The target was a DUF465 domain-containing protein from Gammaproteobacteria.

Target sequence: MRKHNKNLKADFNTSRSDLLRDKLLREISDYERQLAELKLNGNQVNFTMIQTYKELINARQAMLRRLPVHY

Starting minibinder sequence: PLTEEEKRRIARESLEAIAEIEADLARITGPIYRRIKRRIRRLLAELKRRIAAGEALSRAELSSIKSDARFVRNMREKNRDDNRDYRILMRMAA

The two are predicted to dock like this:
Amino acid sequence: MRKHNKNLKADFNTSRSDLLRDKLLREISDYERQLAELKLNGNQVNFTMIQTYKELINARQAMLRRLPVHY
Amino acid sequence: PLTEEEKRRIARESLEAIAEIEADLARITGPIYRRIKRRIRRLLAELKRRIAAGEALSRAELSSIKSDARFVRNMREKNRDDNRDYRILMRMAA
Repeated sequence: MRKHNKNLKADFNTSRSDLLRDKLLREISDYERQLAELKLNGNQVNFTMIQTYKELINARQAMLRRLPVHY
Repeated sequence: PLTEEEKRRIARESLEAIAEIEADLARITGPIYRRIKRRIRRLLAELKRRIAAGEALSRAELSSIKSDARFVRNMREKNRDDNRDYRILMRMAA
């Protein structure tokens, strides 16, 4: 049995794009919640960790911008 | 105020946490993390210089270092999945 690569490949990439988009959105939401908790619980602001959270969020937002527009 | 025994304990525990962070950072790879690793390494280098110079770290500073260690551990644990996601994205772009 030979694989019918053409249509399966396109469907696989679309499915992977949707799954990745959903995962990135969840990860952004989780980091935003953690960042908000850091700011509320700290009497001293930890600028190194705040910037690290912001960079993790920004990287995921940049990845989202590279994904195909959802049909 | 901190006793001399407590100052020594805080220094020891801080160095242990710093070593854990350094070990976890060494296992973190990928382009997303380059600037993050550099920033955290600068922080750790400064902490180590203060300890080597005999400065007594506070209880609050030790608590912050331990919190950073948990954060870096979590980042290491997610690193493989993050790199896989990046590779998937780059294949779609090719």

Every structure and every effect on binding described here was computed, not measured.

The first step put alanine in place of both Arg39 and Asp85 in the starting binder, the initial baseline. Arg39, on helix 2, had lain against target Thr48 and Gln51 and formed a salt bridge with Glu55. Asp85, on helix 3, had touched target Leu20 and paired with Lys23, close to the like-charged Glu27. The pair was predicted to weaken binding greatly. No reliable bound arrangement emerged, possibly because both helices lost a charge pairing, though the two effects could not be separated.

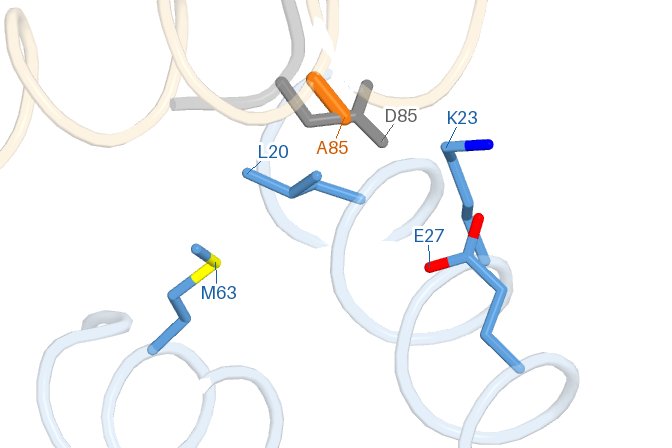
Alanine in place of binder Asp85, with the old side chain gray, the new one orange, and target Leu20, Lys23, Glu27 and Met63 blue. Only one of the repeated predictions is pictured each time, with dashes for its possible hydrogen bonds; the description keeps to bonds found in a majority of the models.

Valine was next tried in place of binder Ile88, a helix 3 residue resting against target Arg16. Predicted binding was essentially unchanged, and the baseline stayed. Valine still reached Arg16, suggesting that isoleucine's extra carbon added little.

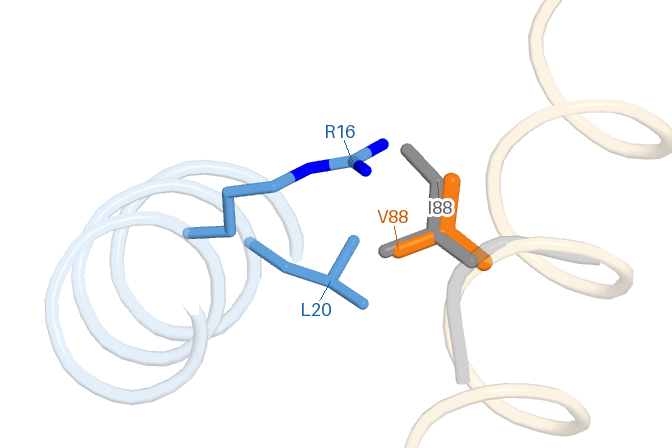
Valine in place of binder Ile88, beside target Arg16 and Leu20.

The third step combined glutamate in place of binder Tyr33, which had touched target Leu56 from helix 2, with aspartate in place of binder Leu89, which had met target Met63, Arg66 and Leu67 from helix 3. Binding was predicted to weaken sharply, and neither substitution was kept. The complex could not be modelled with confidence. Placing acids against largely nonpolar surfaces was a plausible cost at either site.

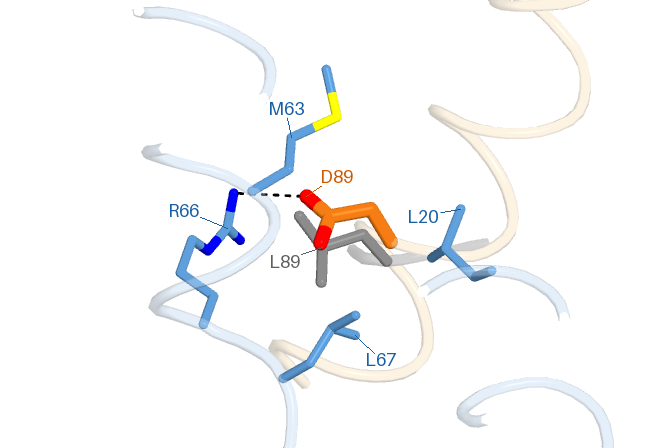
Aspartate in place of binder Leu89, shown with target Leu20, Met63, Arg66 and Leu67.

Tryptophan in place of binder Leu89 then changed the same contact with target Met63, Arg66 and Leu67. This was predicted to strengthen binding, and the variant became the baseline. Tryptophan kept those neighbors and added a hydrogen bond to the Met63 backbone. Elsewhere, binder Tyr86 met target Met63, and binder Asp81 paired with target Lys23 while approaching Glu27. The indole probably helped by preserving nonpolar packing while supplying a hydrogen bond donor that leucine lacked.

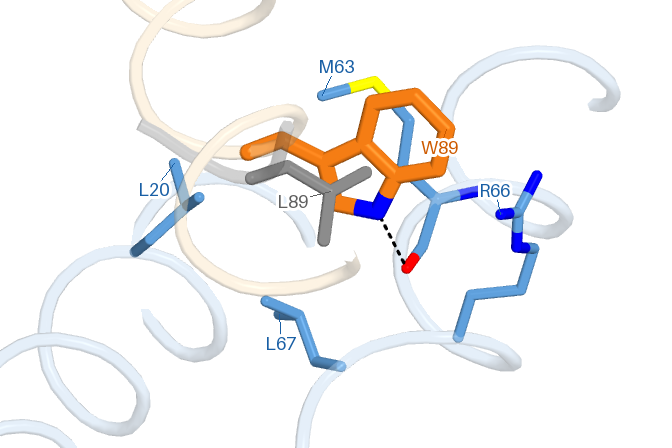
Tryptophan in place of binder Leu89, shown with target Leu20, Met63, Arg66 and Leu67.

With that tryptophan carried forward, methionine went in place of binder Asp85, which had touched target Leu20 and formed a salt bridge with Lys23. The prediction was for much weaker binding, so aspartate stayed. Methionine lay against target Leu20, Lys23 and Leu24 but offered no charge, and binder Lys78 lost its salt bridge to target Glu27. The added nonpolar contact apparently could not replace the pairing with Lys23.

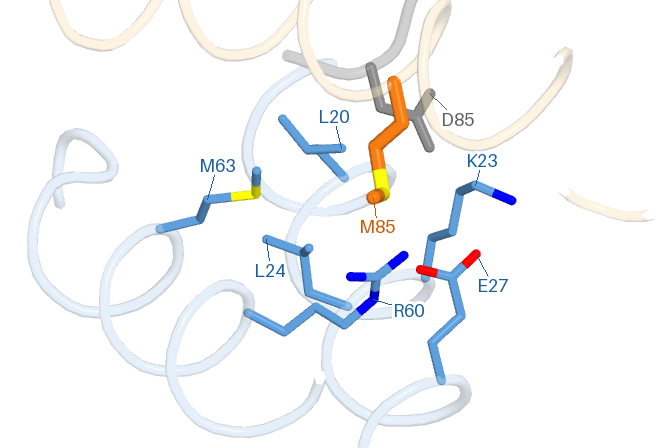
Methionine in place of binder Asp85, among target Leu20, Lys23, Leu24 and Glu27.

The sixth step put tryptophan in place of binder Asp85, again replacing the partner of target Lys23. It was predicted to weaken binding and was set aside. The ring covered target Leu19, Leu20 and Lys23, while binder Asp82 took over from Asp81 in pairing with that lysine. These contacts may have softened the loss of Asp85, since the penalty was smaller than with methionine.

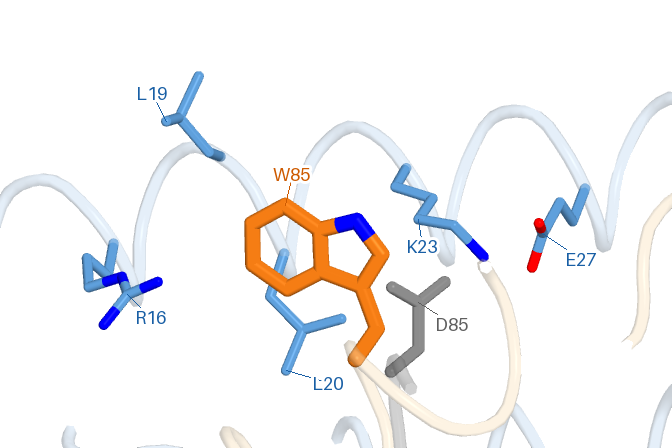
Tryptophan in place of binder Asp85, near target Leu19, Leu20 and Lys23.

Glutamate was tried in place of binder Asp82, which had formed a salt bridge from helix 3 to target Arg60 while sitting near Glu27. Computed binding held about level, leaving the baseline as it was. The longer acid still paired with Arg60, which probably explained the tolerance. Binder Lys78 lost both its attraction to target Glu27 and its unfavorable closeness to Arg60, changes that may have offset each other.

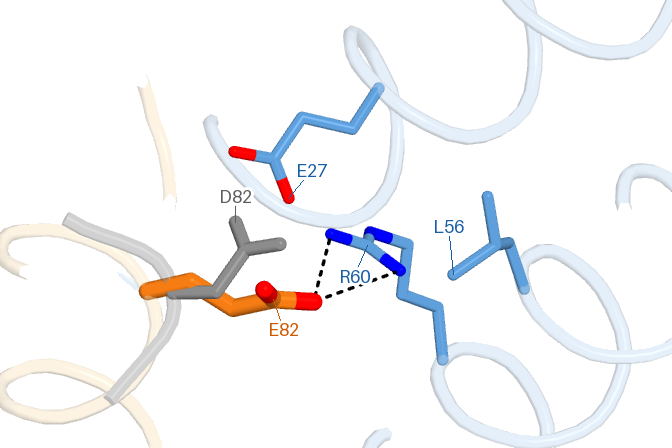
Glutamate in place of binder Asp82, with target Glu27, Leu56 and Arg60.

The eighth step put valine in place of both Phe71 and Trp89 on binder helix 3. Phe71 had contacted target Met49, Thr52 and Tyr53, and Trp89 had covered target Met63, Arg66 and Leu67 and made its backbone hydrogen bond. Together the substitutions were predicted to strengthen binding, and both entered the baseline. Val71 retained target Met49 and Tyr53, while Val89 retained target Met63 and Arg66 without the hydrogen bond. Binder Ile40, Met75 and Ile88 gained contacts with target Met49, Leu56 and Leu20, respectively. Smaller side chains may have let the surrounding residues settle closer, but neither valine could be credited alone.

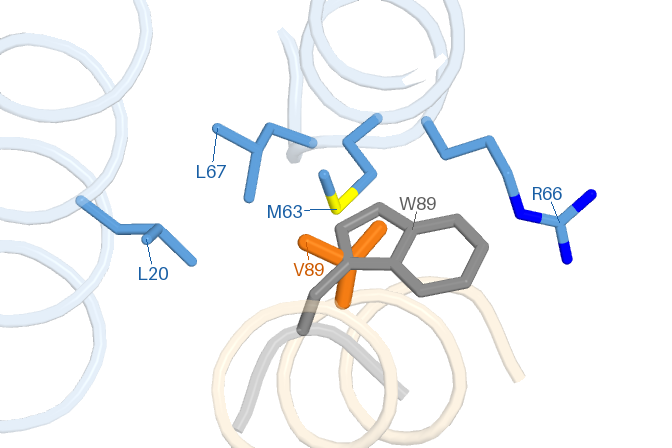
Valine in place of binder Trp89, shown with target Leu20, Met63, Arg66 and Leu67.

Glycine then went in place of binder Asp85, which in this baseline still touched target Leu20 and paired with Lys23. Predicted binding weakened markedly, and the substitution was dropped. Glycine only grazed target Leu20 and Met63, and binder Lys78 again parted from target Glu27. Loss of the Lys23 salt bridge was the likely common cause at this position, perhaps compounded here by glycine's tendency to loosen a helix.

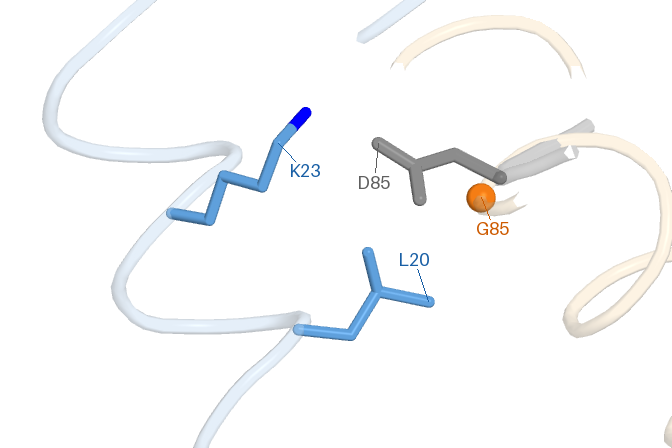
Glycine in place of binder Asp85, beside target Leu20 and Lys23.

The tenth step paired histidine in place of binder Arg39 with arginine in place of binder Asp82. The former had contacted target Thr48, Gln51 and Glu55, and the latter had paired with target Arg60. A large weakening of binding was predicted, so the baseline stood. His39 touched only target Gln51, giving up the Glu55 salt bridge. Arg82 paired with target Glu27 but brought positive charge close to Lys23 and Arg60. Lost attraction, new repulsion or both could have been responsible.

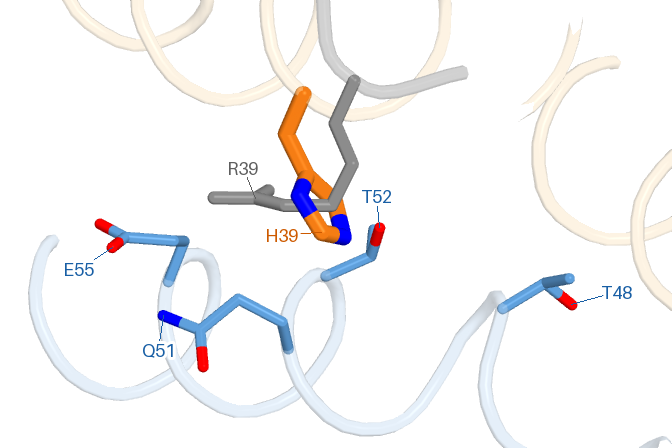
Histidine in place of binder Arg39, with target Thr48, Gln51, Thr52 and Glu55.

Next came glutamate in place of binder Met90, a helix 3 residue that had leaned on target Arg66. The substitution made little difference to predicted binding and was not retained. Despite their opposite charges, Glu90 merely brushed Arg66. Binder Val89 gained contact with target Leu67 and binder Asp81 paired with target Lys23, so the methionine contact was probably either minor or compensated.

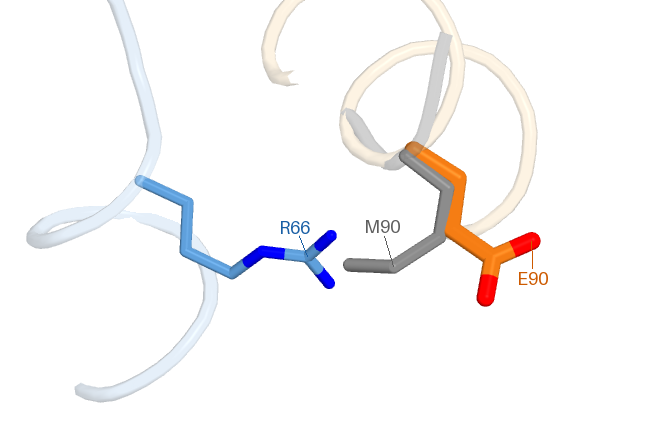
Glutamate in place of binder Met90, beside target Arg66.

The twelfth step put leucine in place of binder Asp68, on helix 3, where the acid had rested against target Met49. Leucine was predicted to strengthen binding and was carried forward. It contacted both Val45 and Met49 of the target. On binder helix 2, Leu43 and Leu47 also reached target Val45, although Ile32, Tyr33 and Ile36 lost contacts with target Ala59, Leu56 and Thr52, respectively. A hydrophobic side chain likely suited this nonpolar patch better than a carboxylate, which is costly to withdraw from water.

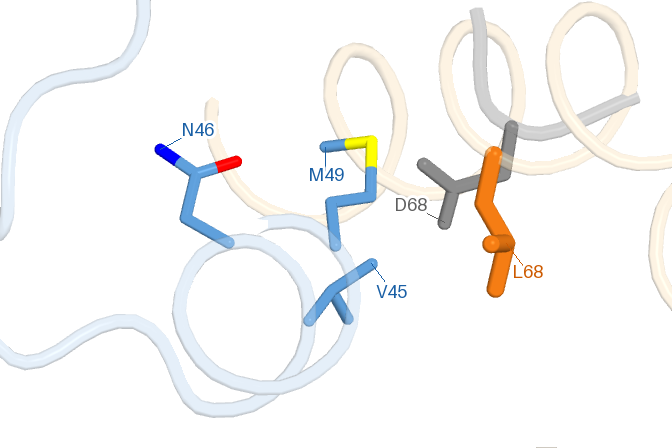
Leucine in place of binder Asp68, with target Val45, Asn46 and Met49.

Threonine was then placed at binder position 82, in place of the aspartate that had paired with target Arg60. Modelled binding became far weaker, and aspartate was kept. Thr82 made a hydrogen bond to target Glu27 and touched Met63, but the Arg60 salt bridge disappeared, as did the one from binder Lys78 to target Glu27. Since glutamate had been tolerated, negative charge seemed to be the important property at position 82.

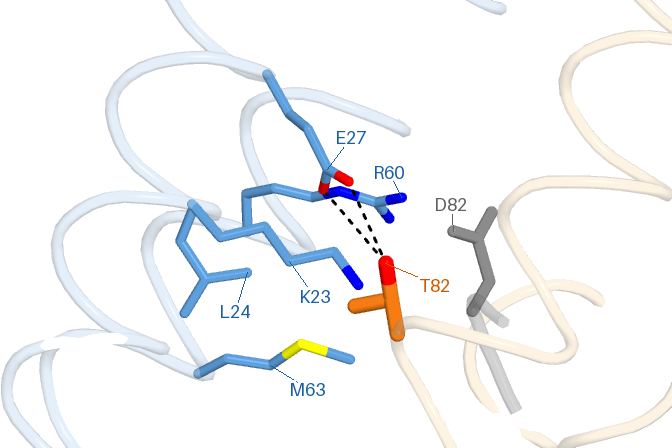
Threonine in place of binder Asp82, among target Lys23, Glu27, Arg60 and Met63.

Serine went in place of binder Glu46, a helix 2 residue in only marginal contact with target Gln44. Binding was predicted to stay much the same, and the baseline was left alone. Ser46 formed a hydrogen bond with Gln44, and binder Arg35 gained a salt bridge to target Glu55. The contacts did not explain the lack of benefit, though such polar pairs often merely replace interactions with water.

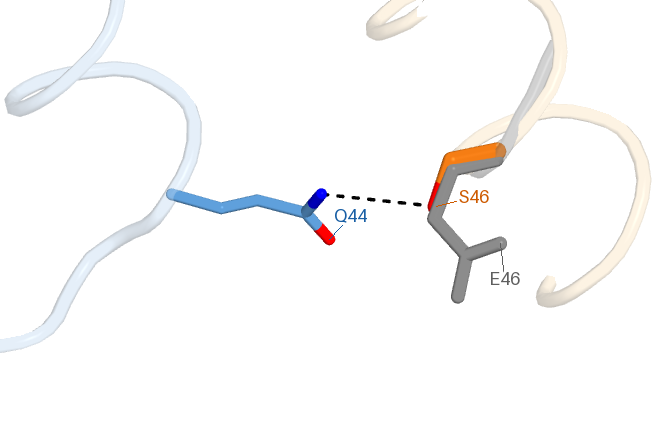
Serine in place of binder Glu46, beside target Gln44.

The fifteenth step combined lysine in place of binder Arg35, which had scarcely reached target Glu55 from helix 2, with valine in place of binder Ile65, which had touched target Val45 from helix 3. No appreciable shift in binding was predicted, and neither was adopted. Lys35 remained at the fringe of Glu55, Val65 still met Val45, and binder Ile32 regained target Ala59. Both substitutions preserved the original chemistry, which probably accounted for the result.

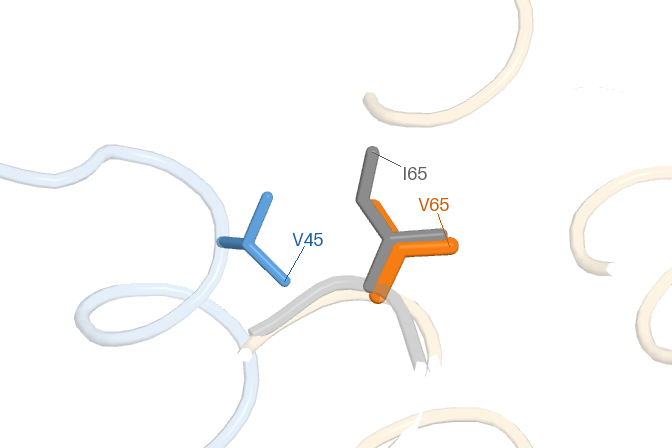
Valine in place of binder Ile65, beside target Val45.

Glutamate was tried in place of binder Met92, which had lain against target Arg16 and Ser17 near the end of helix 3. Predicted binding was about equal to the baseline, so methionine remained. Glu92 made only glancing contact with target Asn13, Ser17, Leu67 and Pro68. Meanwhile, binder Arg35 paired with target Glu55 and binder Val89 touched target Leu67. This edge position appeared to contribute little that nearby adjustments could not replace.

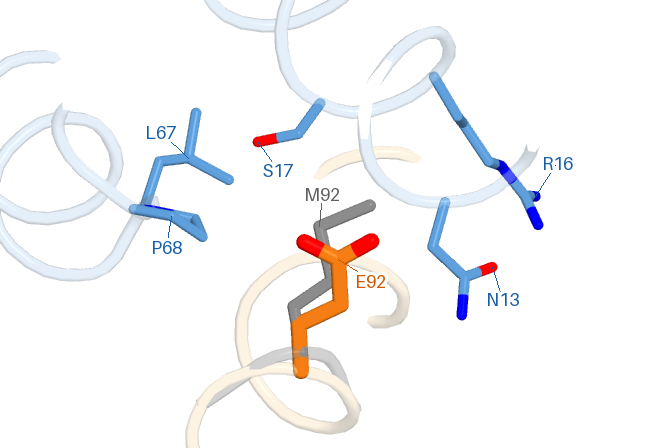
Glutamate in place of binder Met92, with target Asn13, Arg16, Ser17, Leu67 and Pro68.

The best design in the series carried leucine in place of Asp68, valine in place of Phe71 and valine in place of Leu89. It was predicted to bind far more strongly than the start, and its interface was modelled with confidence.

Final minibinder sequence: PLTEEEKRRIARESLEAIAEIEADLARITGPIYRRIKRRIRRLLAELKRRIAAGEALSRAELSSIKSLARVVRNMREKNRDDNRDYRIVMRMAA

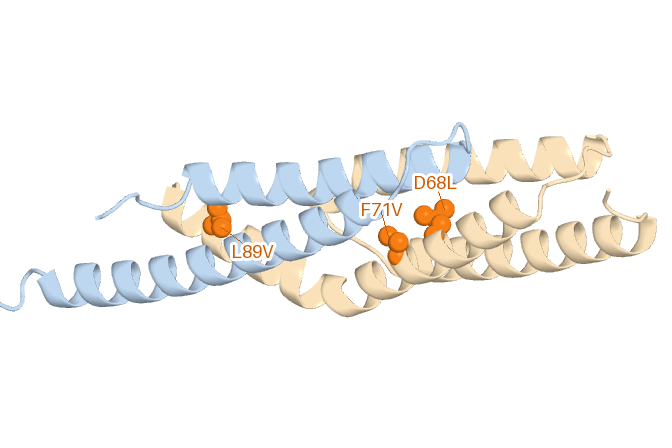
The whole final complex, with the target pale blue, the binder pale orange and the side chains that differ from the start as orange spheres.

Overall, the predictions favored a binder that combined specific charge pairs with hydrophobic packing along helices 2 and 3. The clearest preferences were aspartate at binder position 85, facing target Lys23, and either acid at position 82, facing target Arg60. Binder Arg39, paired with target Glu55, also seemed worth keeping, although it was only ever replaced together with one of those acids.

Around target Val45 and Met49, the predictions favored nonpolar side chains, notably leucine at binder position 68, supported by binder Leu43, Leu47 and Ile65. Binder Ile36 and Met75 covered target Leu56. Position 89 suited a hydrophobic residue against target Met63 and Arg66, with no simple rule for size: tryptophan outranked leucine, yet valines at both 71 and 89 ranked higher still. Binder positions 35, 46, 65, 88, 90 and 92 tolerated the substitutions tried without gaining from them. The predictions argued against trading the acids at 82 or 85 for neutral side chains, even ones offering extra contact, against leaving aspartate at 68, and against introducing acids together at 33 and 89.